# Nanobody swaps along the strands of LptC

A histidine, able both to hydrogen-bond and to offer a flat ring for packing, sits among the strands that form this site on LptC. The target is the LPS export ABC transporter periplasmic protein from a Rhodothermaceae bacterium, and the binder is a nanobody. All structures here are modeled, so read every effect on binding as a prediction, not a measurement.

Target sequence: MISQADSDLDESLPRLRISADHVQWVGESDTTIQHLQGLEKKVEVVIHDSTGAFSALLKADHVIYYKDEEYFIAEGGVLIETDDDRTLATERIGWWERDQLLRTDEFVHITTPEEIVSGMGLEATEDLSTYQIGRFRAEIMIDQ

Starting nanobody: EVQLVESGGGLVQAGGSLRLSCVASGITLEGALLAWYRQPPGNERDWVATIKKGLTDYADSVKGRFTVSRDNAKNTLYLQMNSLEPEDTATYYCWDIRNNIWGQGTLVTVSS

Numbering is sequential along each chain and follows no antibody scheme. The histidine is target His109, initially touched by binder Tyr37, Trp47, Thr50 and Ile97. Target Ile116 offers a nonpolar surface, while Glu81 and Asp85 pair with basic binder residues. Each trial makes one swap in the current lead, the best design so far.

## Trial 1: p.Leu55Tyr

With p.Leu55Tyr in CDR2, predicted affinity falls. The leucine lies against target Glu114, Glu115 and Ile116, where a loop joins a strand. The tyrosine variant cannot be placed reliably, so a poor fit for its larger ring is only an inference.

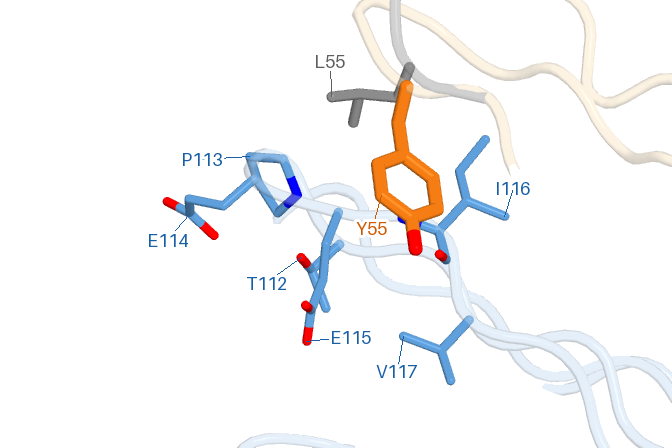
The p.Leu55Tyr variant overlaid on the earlier pose near target Glu114, Glu115 and Ile116, with the old side chain gray, the new one orange and target residues blue. These views use one predicted model apiece and draw its polar contacts as dashes; the discussion ignores those that don't recur across predictions.

## Trial 2: p.Thr50Phe

The CDR2 swap p.Thr50Phe lowers predicted affinity. Threonine hydrogen-bonds to target His109 and touches Ile116. Phenylalanine yields no dependable model of the complex, perhaps because its rigid ring is too bulky for this space.

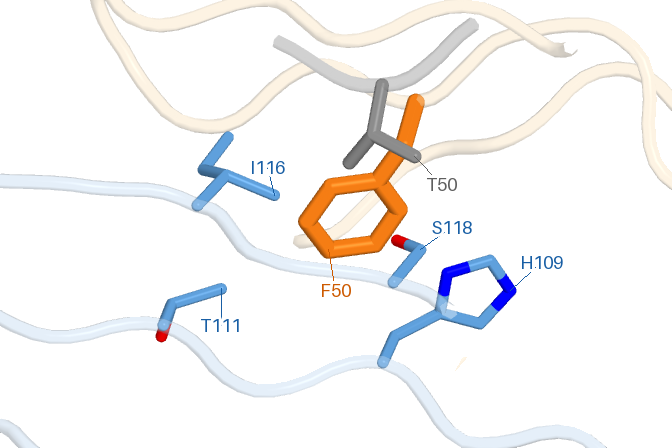
The p.Thr50Phe swap beside target His109 and Ile116.

## Trial 3: p.Thr50Leu

Predicted affinity rises sharply with p.Thr50Leu, which enters the current lead. Leucine gives up the hydrogen bond to target His109 and rests against both that residue and Ile116, suggesting that aliphatic packing is worth more here.

Binder Lys52 also gains hydrogen bonds to target Thr111 and the Asp85 backbone. Binder Asp57 loses its bond to the target Ser118 backbone, and binder Ile97 leaves His109.

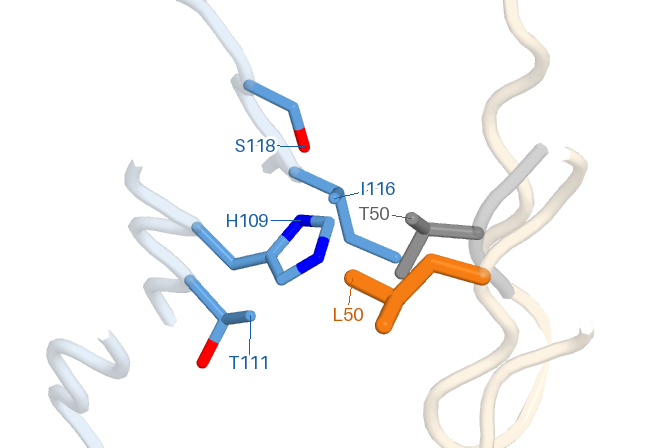
The p.Thr50Leu swap with target His109, Thr111, Ile116 and Ser118.

## Trial 4: p.Arg98Lys

In CDR3, p.Arg98Lys brings a steep fall in predicted affinity. Arginine touches target Leu79 and forms a salt bridge with Glu81. Lysine keeps both interactions and adds packing against Glu81 and Thr87, so the contacts do not explain the loss.

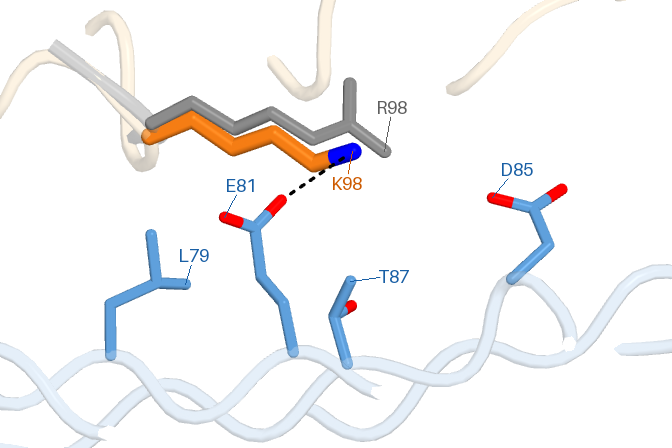
The p.Arg98Lys swap among target Leu79, Glu81, Asp85 and Thr87.

## Trial 5: p.Asn100Gln

Lengthening a CDR3 amide through p.Asn100Gln makes predicted affinity fall. Asparagine touches target Lys42, in a loop; glutamine does too and also reaches Gly77. The extra reach brings no charge pairing, and the reason for the decline is unclear.

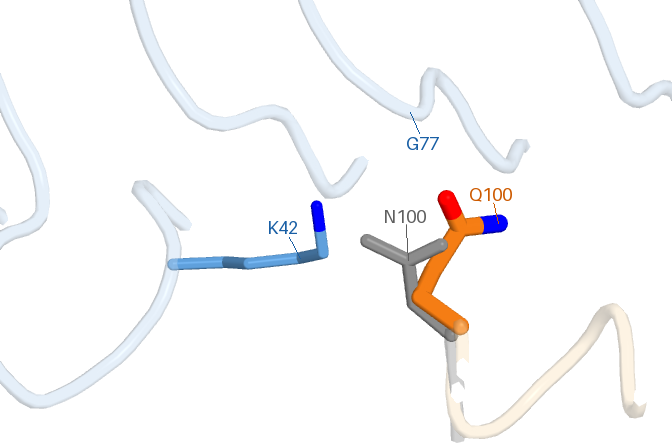
The p.Asn100Gln swap near target Lys42 and Gly77.

## Trial 6: p.Asp57Trp

Predicted affinity drops far below that of the current lead with p.Asp57Trp. This CDR2 aspartate lies against target Ile116. Tryptophan might seem a natural partner for isoleucine, but the variant has no reliable placement. The position may need a small, polar side chain.

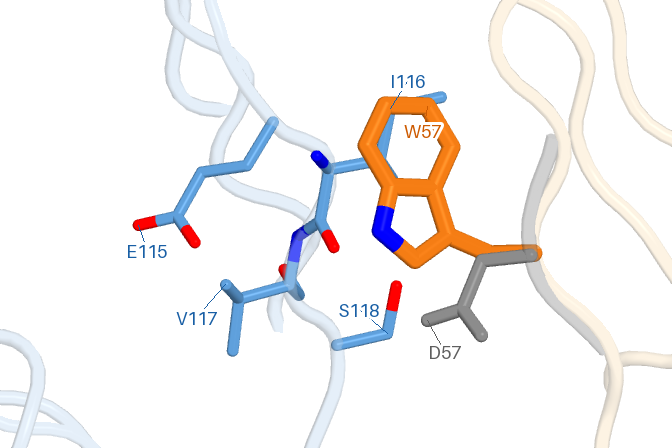
The p.Asp57Trp variant overlaid on the earlier pose, along target Glu115 to Ser118.

## Trial 7: p.Asn100Asp

The swap p.Asn100Asp raises predicted affinity and joins Leu50 in the current lead. Aspartate keeps asparagine's shape and its contact with target Lys42, while adding a salt bridge to that lysine. The attraction apparently outweighs any repulsion from nearby target Asp61.

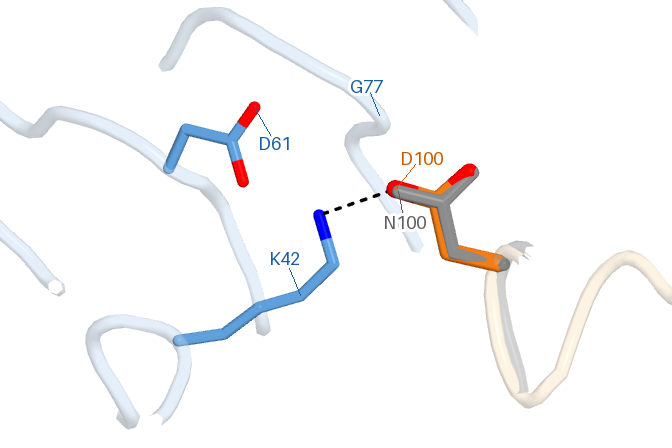
The p.Asn100Asp swap with target Lys42, Asp61 and Gly77.

## Trial 8: p.Leu50Ile

With p.Leu50Ile, predicted affinity rises, and the current lead now carries Ile50 and Asp100. Both isomers touch target His109 and Ile116, so the contacts alone do not separate them. Isoleucine branches closer to the backbone, which may fit the space better or suit the binder's own strand.

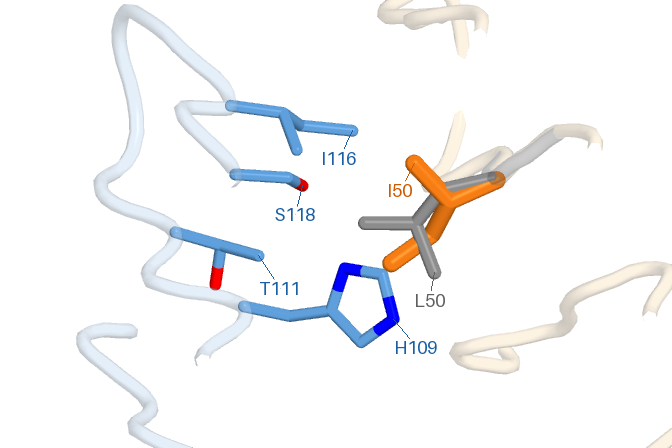
The p.Leu50Ile swap beside target His109 and Ile116.

## Trial 9: p.Asp57Trp

Tried in the updated lead, p.Asp57Trp causes a large fall in predicted affinity. Aspartate still touches target Ile116, and the tryptophan variant again lacks a trustworthy pose. The changes at binder positions 50 and 100 have not made the ring acceptable.

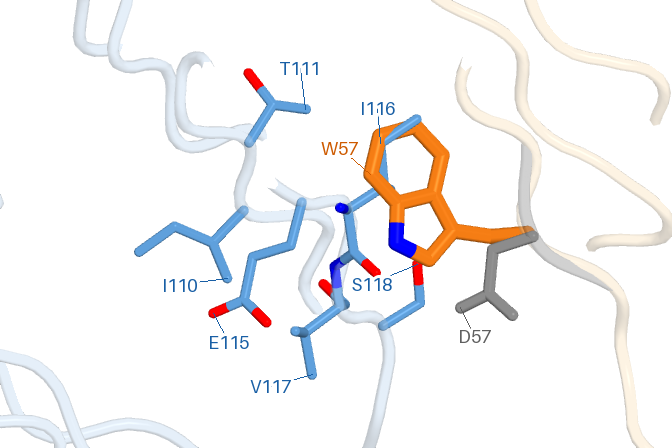
The p.Asp57Trp variant overlaid on the earlier pose, near target Thr111, Ile116 and Ser118.

## Trial 10: p.Ile50Thr

Restoring the original residue with p.Ile50Thr sends predicted affinity sharply down. Threonine keeps the contact with target Ile116 but trades packing against His109 for a hydrogen bond. Binder Tyr37 and Ile97 regain packing against His109, and binder Asp57 bonds to the target Ser118 backbone again.

Binder Lys52, however, loses its hold on target Thr111 and the Asp85 backbone. Threonine branches as isoleucine does, so the preference here is probably for a larger, nonpolar aliphatic group and the arrangement it supports.

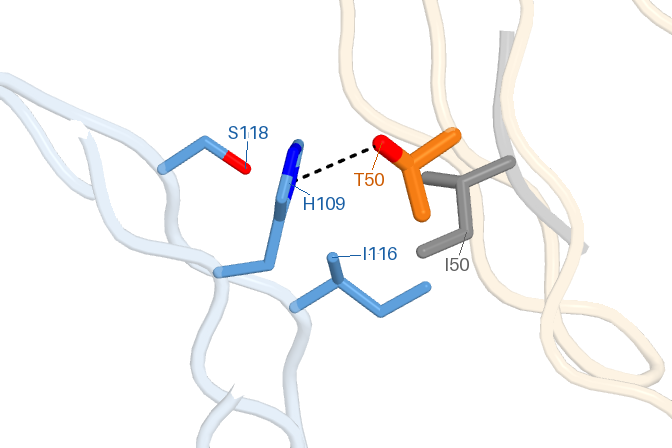
The p.Ile50Thr swap with target His109, Ile116 and Ser118.

## Trial 11: p.Arg98Tyr

Predicted affinity holds about level with p.Arg98Tyr, and the current lead keeps arginine. By now that arginine touches target Leu79 and forms salt bridges with Glu81 and Asp85. Tyrosine forgoes these bridges and lies against Leu79 and Thr87, while binder Lys52 loses its contacts with target Thr111 and the Asp85 backbone.

Positive charge therefore seems dispensable at position 98. Arginine and tyrosine share a broad, flat group that lysine lacks, which may be what this surface prefers.

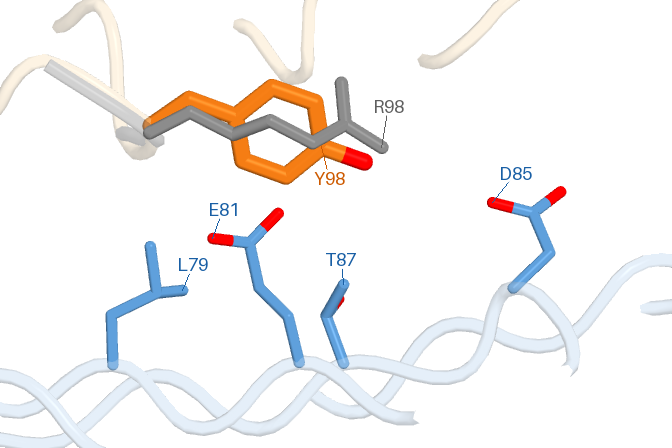
The p.Arg98Tyr swap among target Leu79, Glu81, Asp85 and Thr87.

## Trial 12: p.Leu55His

A large fall in predicted affinity follows p.Leu55His. Leucine's fit against target Glu114, Glu115 and Ile116 gives way to an uncertain pose. Histidine is smaller than tyrosine, so bulk alone is an unlikely explanation; both replace an aliphatic group with a ring bearing polar atoms.

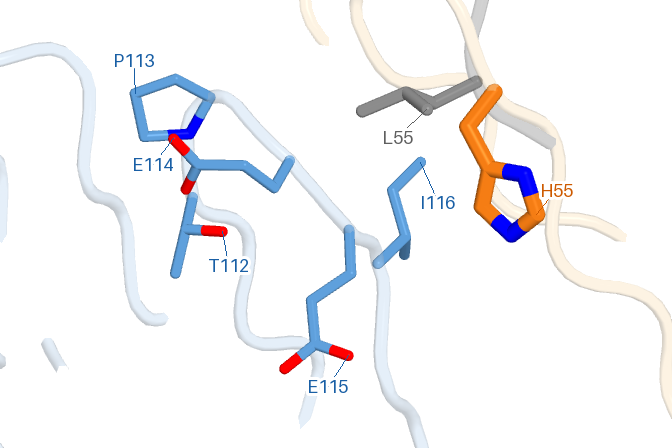
The p.Leu55His variant overlaid on the earlier pose, along target Thr112 to Ile116.

## Trial 13: p.Leu55Asp

Under p.Leu55Asp, predicted affinity falls steeply. The variant cannot be positioned with confidence, but aspartate would put a negative charge where leucine meets target Glu114, Glu115 and Ile116. Together, the swaps here suggest that this stretch wants aliphatic contact despite its acidic residues.

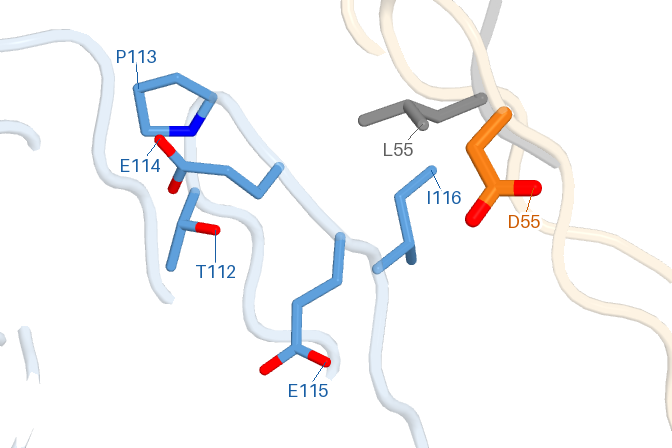
The p.Leu55Asp variant overlaid on the earlier pose, near target Glu114, Glu115 and Ile116.

## Trial 14: p.Asp100Ser

The swap p.Asp100Ser cuts predicted affinity substantially. Short, neutral serine only grazes target Lys42 and cannot keep aspartate's salt bridge. Binder Asp57 recovers its bond to the target Ser118 backbone, without making up the loss. As with the amides, the missing negative charge is a likely factor.

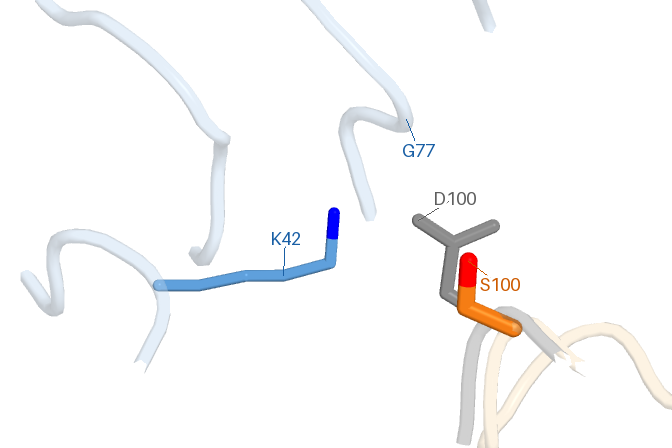
The p.Asp100Ser swap near target Lys42 and Gly77.

## Trial 15: p.Asp57Ile

For p.Asp57Ile, predicted affinity falls a long way. Aspartate's modest contact with target Ile116 does not account for this, and the variant gives no credible pose to inspect. Isoleucine is much smaller than tryptophan, so losing polarity or charge may matter more than added bulk.

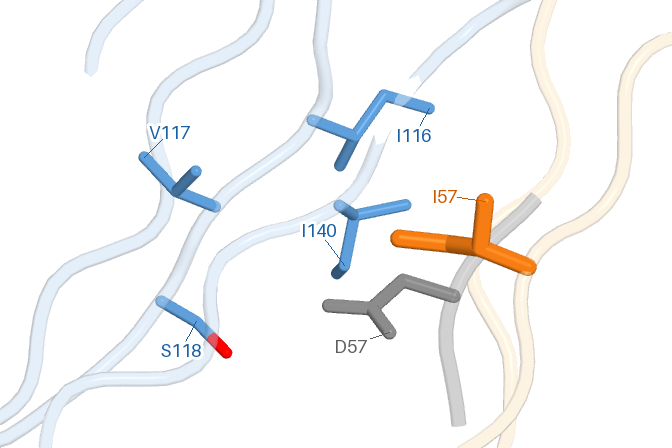
The p.Asp57Ile variant overlaid on the earlier pose, near target Ile116, Val117, Ser118 and Ile140.

## Trial 16: p.Leu33Pro

In CDR1, p.Leu33Pro lowers predicted affinity greatly. Leucine rests against target Thr111, whereas proline just brushes Thr87 and Thr111. Binder Arg98 also loses contact with target Leu79. Proline's short reach and constrained backbone could both contribute.

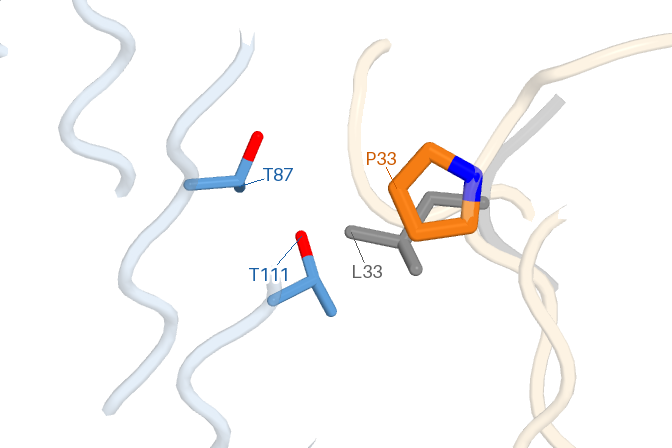
The p.Leu33Pro swap beside target Thr87 and Thr111.

## The final design

The best design comes from trial 8 and differs from the start by p.Thr50Ile and p.Asn100Asp. Its predicted affinity is far higher than the starting nanobody's, and its interface is modeled with confidence.

Final nanobody: EVQLVESGGGLVQAGGSLRLSCVASGITLEGALLAWYRQPPGNERDWVAIIKKGLTDYADSVKGRFTVSRDNAKNTLYLQMNSLEPEDTATYYCWDIRNDIWGQGTLVTVSS

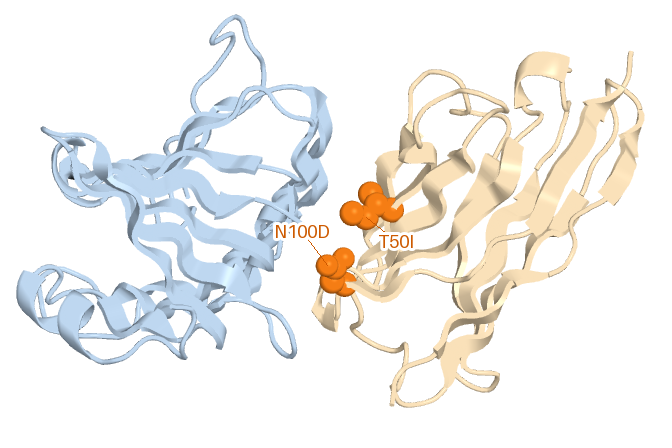
The whole final complex, with the target pale blue, the binder pale orange and the side chains that differ from the start as orange spheres.

## What LptC wants from a binder

The predictions favor aliphatic packing around target His109, Thr111 and Ile116. At binder position 50, isoleucine does best, followed by leucine; threonine and phenylalanine are poorer choices. Leu55 and Leu33 extend that packing. Binder Tyr37 hydrogen-bonds to His109, and Trp47 covers target Phe107, His109 and Ser118, though neither is tested by a swap.

Around this core, the models favor binder Asp100 opposite target Lys42, and arginine or tyrosine at binder position 98 against target Leu79. Binder Lys52 and Lys53, also untested, pair with target Asp85.

The predictions argue against tyrosine, histidine or aspartate at binder position 55, proline at 33, lysine at 98 and the neutral residues tried at 100. They also favor keeping binder Asp57 over a hydrophobic replacement, even though it lies against target Ile116.